# Nanobody substitutions against bacterial L-rhamnose mutarotase

Target, bacterial L-rhamnose mutarotase: MARVGFSMQLKAGNEVEYKKRHDEIWPDLQDLLKEVGIRNYSIYRQRLSLFGYLEIDDPSALERLPEEELMKKWWRYMEPLMECNEDSSPKMTALEETFHLD

Starting nanobody, numbered sequentially along the chain: EVQVVESGGGLVQPGGSLRLSCAASGFGDEFFNAFIGWYRQAPGNQHERVAIIAFDDSTRYPDSVKGRFTISRDNAKNTGYLQMNSLKSEDTAVYYCAASKWFSGSGKYWGQGTQVTVSS

The two are predicted to dock like this:
């Protein structure tokens, strides 16, 4: 089981809309994220910086997500709100775990 | 620009060992984020993943190589490794290293491959 931290960046003015779209997350997308084994997935925001945390039993399963058409559709849907790569996936910076307490 | 180069292939007898290397460049300080995978393709076959190591050093292997192959990585050298023991003729293939940033749609970066031939 791995703990995964990462950061992303919103574009100005999209803070409320970003939260709204996640509050209304597509049921099929929720099912996909659970199917790959993601648990305890939270996204925090300070100003325009987003900080994600998730747990996953087999982190190699994350490699499937870029290949899923549903995941690609979600990325295209979210693209206007945030900094993205050319394929609409979010620009992400992985964060090293510095401390963990059970 | 991210580049991946494999080395260490060759001719070996059944039961022998080889160690493959996967040198990555262009990741800068972000190599620790990468998944490193080893794949192989024999003539007339599809690619088969034979090992993957995630950013937390967790590893997975298919049953065909489990117990014989070990993937590892050295983040200080931006290099992944595949230790191949107890080689069989069925392991003969071109072996490819792939590096990818996880949770990203930017795709995989593949090397050109290194030939491994297991023959008496």
């Amino acid at each position: 089981m791995a703990r995964v931290g990462f950061s992303m960046q919103l574009k100005a003015g999209n803070e409320v809309e970003y939260k709204k779209r996640h509050d209304e997350i597509w049921p099929d997308l929720q099912d996909l994220l659970k199917e790959v084994g993601i648990r305890n997935y939270s996204i925090y925001r300070q100003r325009l910086s987003l900080f994600g945390y998730l747990e996953i039993d087999d982190p190699s399963a994350l490699e499937r997500l870029p290949e899923e058409e549903l995941m690609k559709k979600w990325w295209r849907y979210m693209e206007p709100l945030m900094e993205c790569n050319e394929d609409s996936s979010p620009k992400m910076t992985a964060l090293e775990e510095t401390f963990h307490l059970d | 620009e991210v580049q991946v180069v494999e080395s260490g292939g060759g001719l070996v007898q059944p039961g022998g060992s080889l160690r493959l290397s996967c040198a990555a460049s262009g990741f800068g300080d972000e190599f620790f984020n990468a998944f490193i995978g080893w794949y192989r393709q024999a003539p007339g076959n599809q690619h088969e993943r034979v090992a993957i190591i995630a950013f937390d050093d967790s590893t997975r292997y298919p049953d065909s190589v489990k117990g014989r192959f070990t993937i590892s990585r050295d983040n200080a050298k931006n290099t992944g490794y595949l230790q191949m023991n107890s080689l069989k003729s069925e392991d003969t293939a071109v072996y490819y290293c792939a590096a990818s940033k996880w949770f990203s749609g930017s795709g995989k970066y593949w090397g050109q491959g290194t030939q491994v031939t297991v023959s008496s």

The structures and binding effects described here, however plausible, are computed rather than measured.

## CDR1 and CDR2 at the target's strands

Design 1 makes the substitution Asp56Tyr in CDR2, which is predicted to leave affinity for the target about the same. Aspartate rests against target Ala2, and so does tyrosine. The ring finds no new partner, which suggests that neither the negative charge nor extra aromatic surface counts for much here. The starting nanobody remains the incumbent, the best design so far and the base for the next.

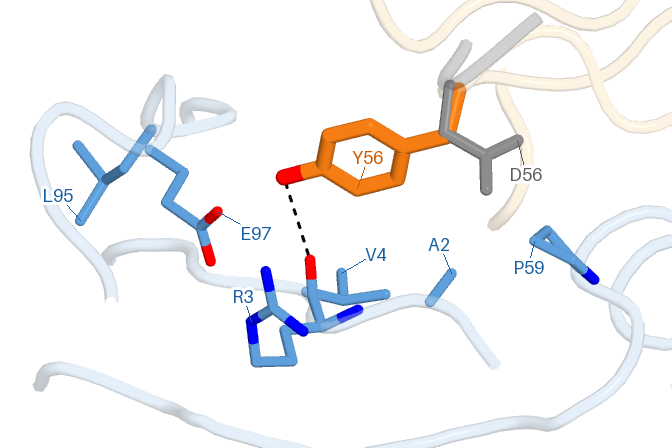
Asp56Tyr beside target Ala2, Val4 and Pro59, with the old side chain in gray, the new one in orange and target residues in blue. Only one of the repeated predictions is pictured each time, with dashes for its possible hydrogen bonds; some don't hold up in repeat predictions, and the text doesn't count them.

Design 2 carries Phe55Tyr, also in CDR2, and its modelled interface is less stable. Phenylalanine lies against a nonpolar patch formed by target Val4, Pro59 and Leu62. The tyrosine variant cannot be placed reliably on the target, so its contacts are unknown. One possible reason is that the added hydroxyl would be buried without a hydrogen-bonding partner. Phe55 stays.

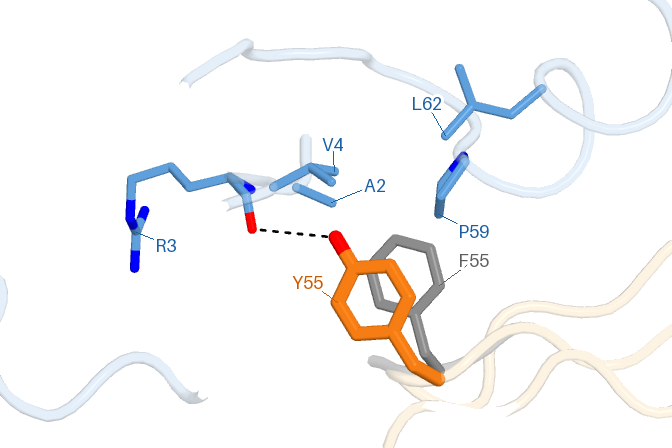
Phe55Tyr with target Val4, Pro59 and Leu62.

In design 3, the CDR1 substitution Asn33Phe is expected to leave complex formation essentially unaffected. Both side chains contact target Ala94, while the binder's neighboring Phe32 loses its contact with target Glu96. The phenyl ring adds hydrophobic surface but reaches no further target residue, and it is not carried forward.

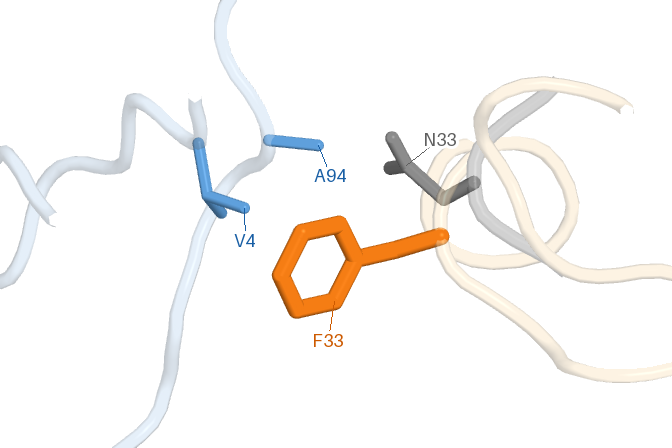
Asn33Phe next to target Val4 and Ala94.

With Asn33Trp in CDR1 and Arg60Lys in CDR2, design 4 is predicted to hold the target more firmly. Where asparagine meets only target Ala94, tryptophan spans Val4, Ala94 and Leu95. Lysine keeps arginine's salt bridge to target Asp58 but packs less against it, and binder Phe32 again parts from target Glu96. The broad indole covering nonpolar strand residues is a plausible source of the gain, although neither substitution is tested alone. Both pass into the new incumbent.

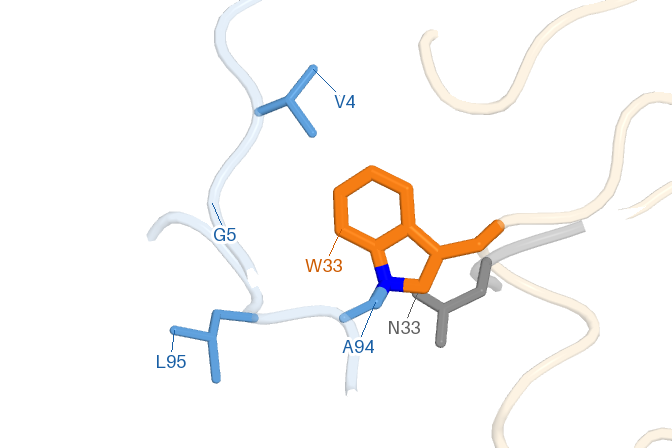
Asn33Trp among target Val4, Ala94 and Leu95.

Design 5 introduces Asp56Thr, and the computed consequence for complex formation is a loss. Aspartate sits against target Ala2, whereas threonine only grazes Ala2 and Pro59. Binder Phe55 loses target Pro59 as binder Ser58 picks it up, and the backbone of binder Gly105 gains a hydrogen bond to target Asp87. Since tyrosine is tolerated at position 56, the missing charge is an unlikely cause. Threonine's branching close to the backbone may instead disturb the seating of CDR2. Asp56 is retained.

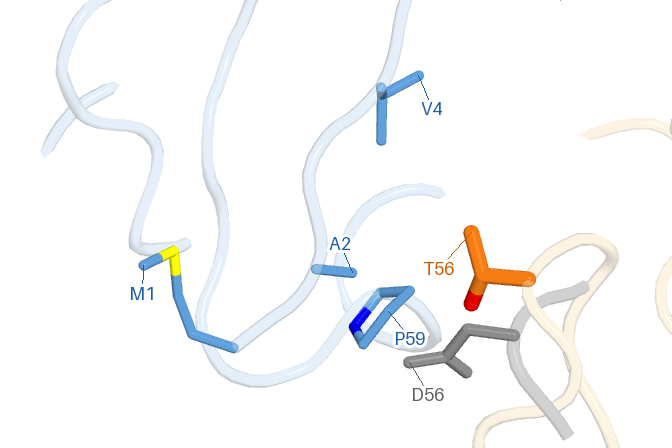
Asp56Thr near target Met1, Ala2 and Pro59.

## CDR1 at the target's Pro59 helix

Design 6 tests Phe35Tyr, and the predicted verdict on binding is detrimental. Phenylalanine covers target Pro59 and Ser60 at the start of a helix. No dependable bound arrangement emerges for tyrosine, so contacts cannot explain the result, though there may be no room for a hydroxyl at the tip of the ring. The incumbent stands.

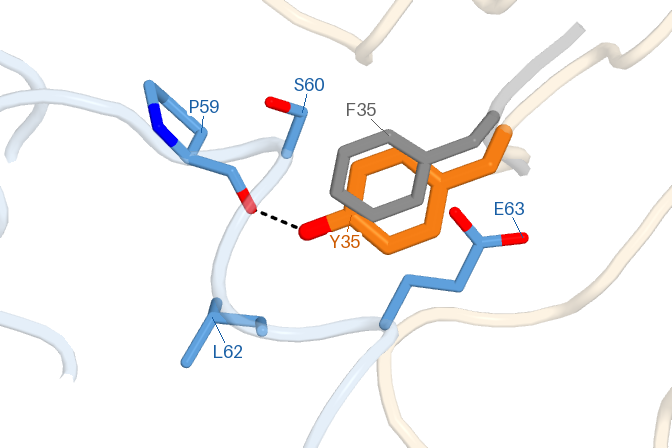
Phe35Tyr with target Pro59, Ser60, Leu62 and Glu63.

The Phe35Met substitution of design 7 preserves predicted affinity. Methionine keeps the contacts with target Pro59 and Ser60 and extends to Leu62 and Glu63. Elsewhere, binder Ser100 gains contact with target Glu63, and binder Trp33 loses target Leu95. A flexible nonpolar chain can apparently stand in for the ring, but with no net advantage the incumbent keeps Phe35.

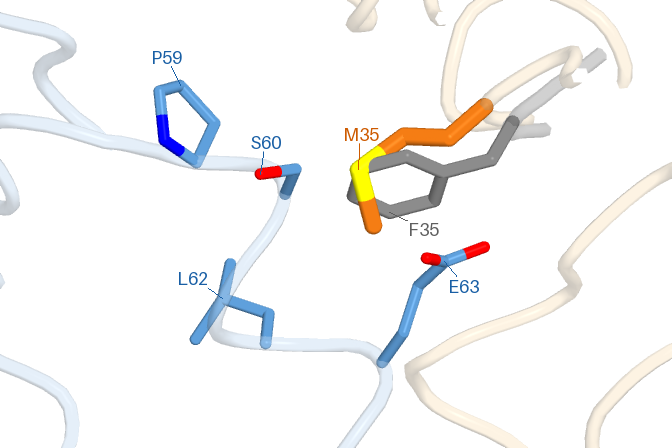
Phe35Met against target Pro59, Ser60, Leu62 and Glu63.

## CDR3 and CDR2 along the target's helices

After Ser106Ala in CDR3, the modelled interface of design 8 is about as stable as before. Serine's backbone hydrogen bond to target Asp87 gives way to a contact between alanine and target Pro66, and binder Ser100 comes against target Glu63. The lost polar interaction and the added packing may roughly cancel. Ser106 stays.

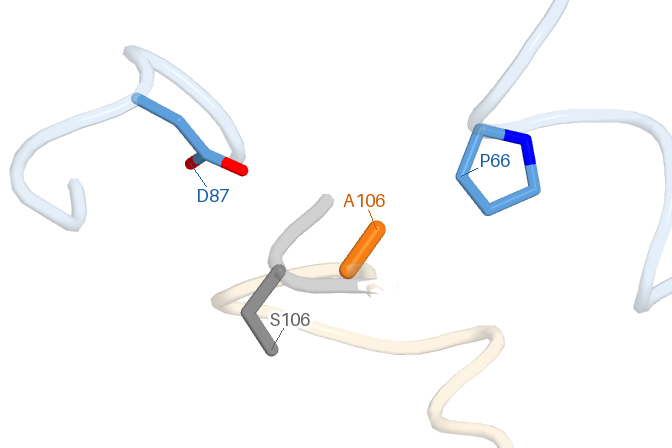
Ser106Ala near target Pro66 and Asp87.

In design 9, the CDR3 substitution Trp102Leu is predicted to favor complex formation. Tryptophan contacts target Val4 and Leu62, and leucine keeps only Leu62. However, binder Ile52 now meets target Ser60, and the backbone of binder Gly105 forms a hydrogen bond to target Asp87. A reasonable inference is that the smaller side chain still suits the nonpolar patch while letting the surrounding loops settle closer. This design becomes the incumbent.

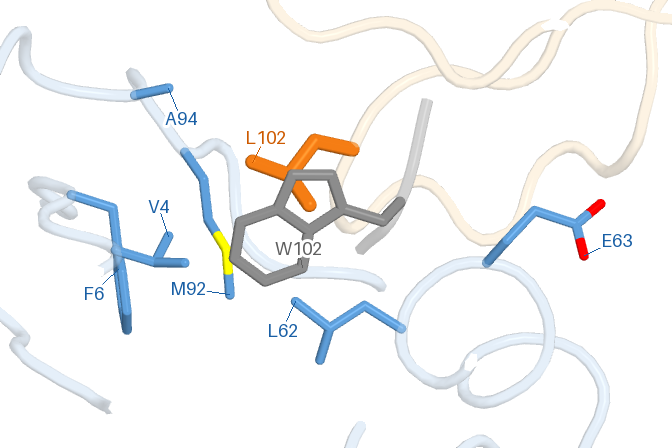
Trp102Leu among target Val4, Phe6, Leu62 and Met92.

With Ser58Ala in CDR2, design 10 is expected to hold the target less firmly. Serine only brushes target Pro59, and alanine makes fuller contact with it. Three interactions disappear elsewhere: binder Ile52 with target Ser60, binder Phe55 with target Leu62, and the backbone hydrogen bond from binder Gly105 to target Asp87. The local contact seems to come at the expense of the wider fit, and the substitution is dropped.

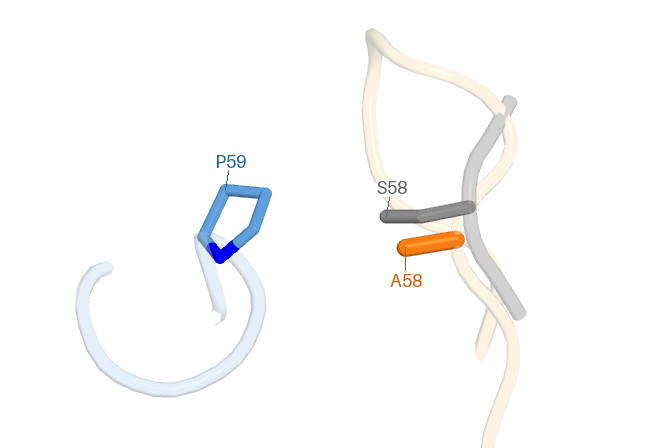
Ser58Ala beside target Pro59.

Design 11 places Gly105Ile in CDR3, and the computed effect on complex formation is a gain. Glycine offers only its backbone hydrogen bond to target Asp87. Isoleucine keeps that bond and lays its side chain against target Lys72, Trp75 and Asp87. Binder Ser100 and Ser106 also gain packing against target Glu63 and Asp87 respectively, while binder Phe55 loses a contact with target Ala2. The target's indole ring and the hydrocarbon stem of its lysine probably supply a nonpolar surface that glycine leaves unused. Ile105 joins the incumbent.

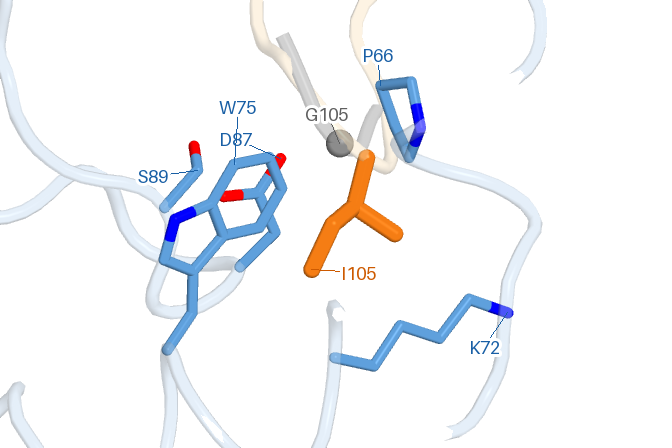
Gly105Ile with target Lys72, Trp75 and Asp87.

Design 12 tests Ser58Ile, which is predicted to be detrimental to binding. Isoleucine turns serine's glancing approach to target Pro59 into real packing, and no other contact changes, so the contacts do not explain the loss. Because both a small and a large nonpolar replacement fare worse, serine's hydroxyl may help by staying solvated or by supporting the shape of CDR2. Ser58 is kept.

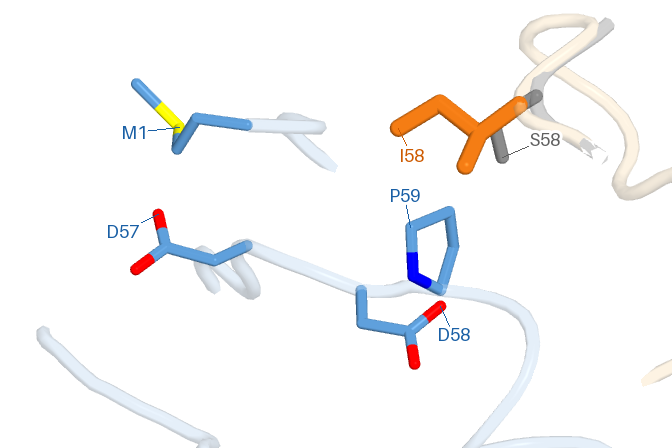
Ser58Ile near target Met1, Asp58 and Pro59.

## CDR3 at the target's Asp87 loop, and CDR1 at the helix

The Ser104Arg substitution of design 13 raises predicted affinity for the target. Serine lies at the fringe of target Pro66, Asp87 and Ser89, hardly engaging them. Arginine runs along target Asn85 and forms a salt bridge with Asp87, although binder Ser106 gives up a hydrogen bond to that aspartate. A long, positively charged side chain suits this acidic loop and apparently more than repays the lost bond. This design is the new incumbent.

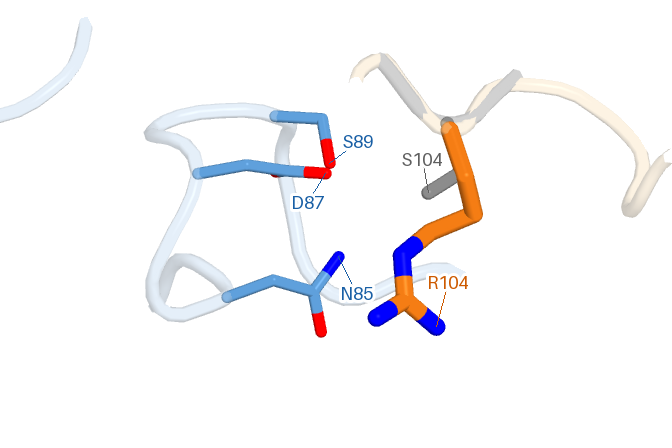
Ser104Arg beside target Asn85, Asp87 and Ser89.

Design 14 combines Arg104Ser and Ile105Ala, and its modelled interface is less stable. Restoring serine removes the salt bridge to target Asp87 and most of the contact with Asn85. Alanine retains the backbone hydrogen bond to Asp87 and touches target Pro66, but lacks isoleucine's packing against Lys72, Trp75 and Asp87. Binder Ser106 regains its hydrogen bond to Asp87, and binder Phe55 loses target Leu62. The outcome agrees with designs 11 and 13, though it does not show how much each substitution costs. Neither is adopted.

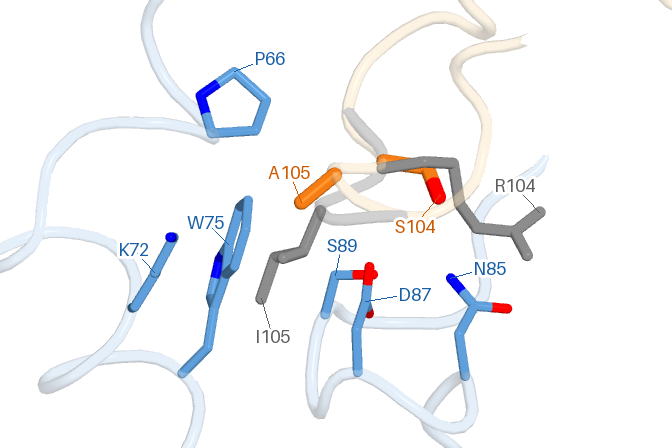
Arg104Ser and Ile105Ala with target Pro66, Lys72, Trp75, Asn85 and Asp87.

In design 15, Phe35Leu and Arg104Leu together are predicted to strongly disfavor complex formation. In the incumbent, Phe35 spans target Pro59, Ser60, Leu62 and Glu63, whereas Leu35 reaches only Ser60 and Glu63. Binder Leu104 still lies against target Asn85 but cannot form the salt bridge with Asp87. Binder Trp33, Ile52 and Lys60 also lose packing against target Leu95, Glu63 and Asp58 respectively. A new salt bridge from framework Arg49 to target Glu63 and a contact between binder Phe55 and target Ala2 evidently do not compensate. Weakening two separate parts of the interface at once may explain the size of the loss, which cannot be assigned to either substitution alone. The incumbent is unchanged.

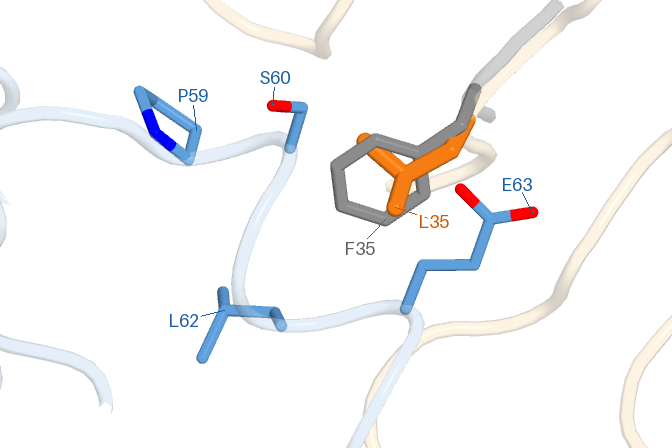
Phe35Leu against target Pro59, Ser60, Leu62 and Glu63.

With Ser106His, design 16 is expected to hold the target about as firmly as the incumbent does. Histidine, like serine, rests against target Asp87 and hydrogen-bonds to it through the backbone, and binder Asp56 gains contact with target Ala2. Together with the alanine result, this suggests that side-chain identity matters little at position 106. Serine remains.

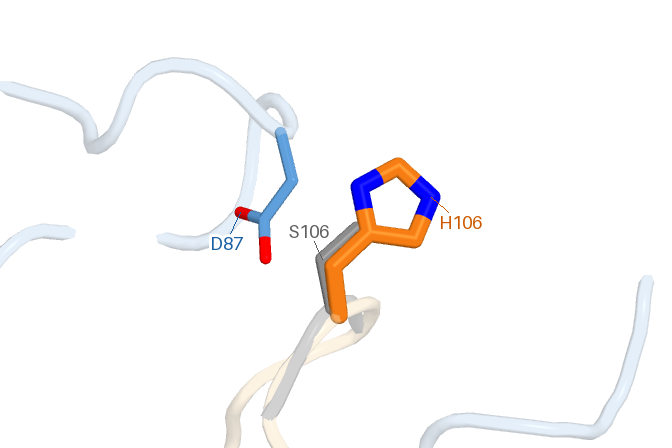
Ser106His next to target Asp87.

## The whole interface

The best design overall is design 13, which carries Asn33Trp, Arg60Lys, Trp102Leu, Ser104Arg and Gly105Ile. Its predicted binding is far better than that of the starting nanobody, and its interface is modelled with moderate confidence.

Final sequence: EVQVVESGGGLVQPGGSLRLSCAASGFGDEFFWAFIGWYRQAPGNQHERVAIIAFDDSTKYPDSVKGRFTISRDNAKNTGYLQMNSLKSEDTAVYYCAASKLFRISGKYWGQGTQVTVSS

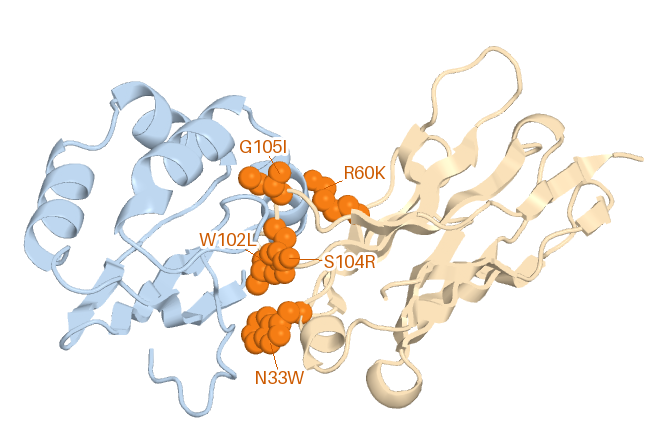
The whole final complex, with the target in pale blue, the binder in pale orange and the side chains that differ from the start as orange spheres.

The predictions favor a binder that covers the target's nonpolar strand and helix surface with closely fitting hydrophobic side chains. Binder Phe55, Leu102 and Phe103 share the patch around target Val4, Phe6 and Leu62, with leucine preferred to the bulkier tryptophan at 102. Binder position 35 suits phenylalanine or methionine against the Pro59 helix. Tryptophan at 33 extends the cover to target Ala94 and Leu95, although its benefit is seen only together with Lys60.

Around that core, the predictions favor positive charges facing the target's acidic residues. The direct evidence is binder Arg104 at target Asp87, and the final model also pairs binder Lys60 with target Asp58 and binder Lys108 with target Glu63 and Glu67. Binder position 105 benefits from a substantial nonpolar side chain, such as isoleucine, that reaches target Lys72 and Trp75 while its backbone bonds to Asp87. Position 106 is permissive.

The predictions argue against tyrosine at binder positions 35 and 55, threonine at 56, and alanine or isoleucine in place of Ser58. They also disfavor shortening the side chains at 104 and 105 together and, most strongly, placing leucine at both 35 and 104.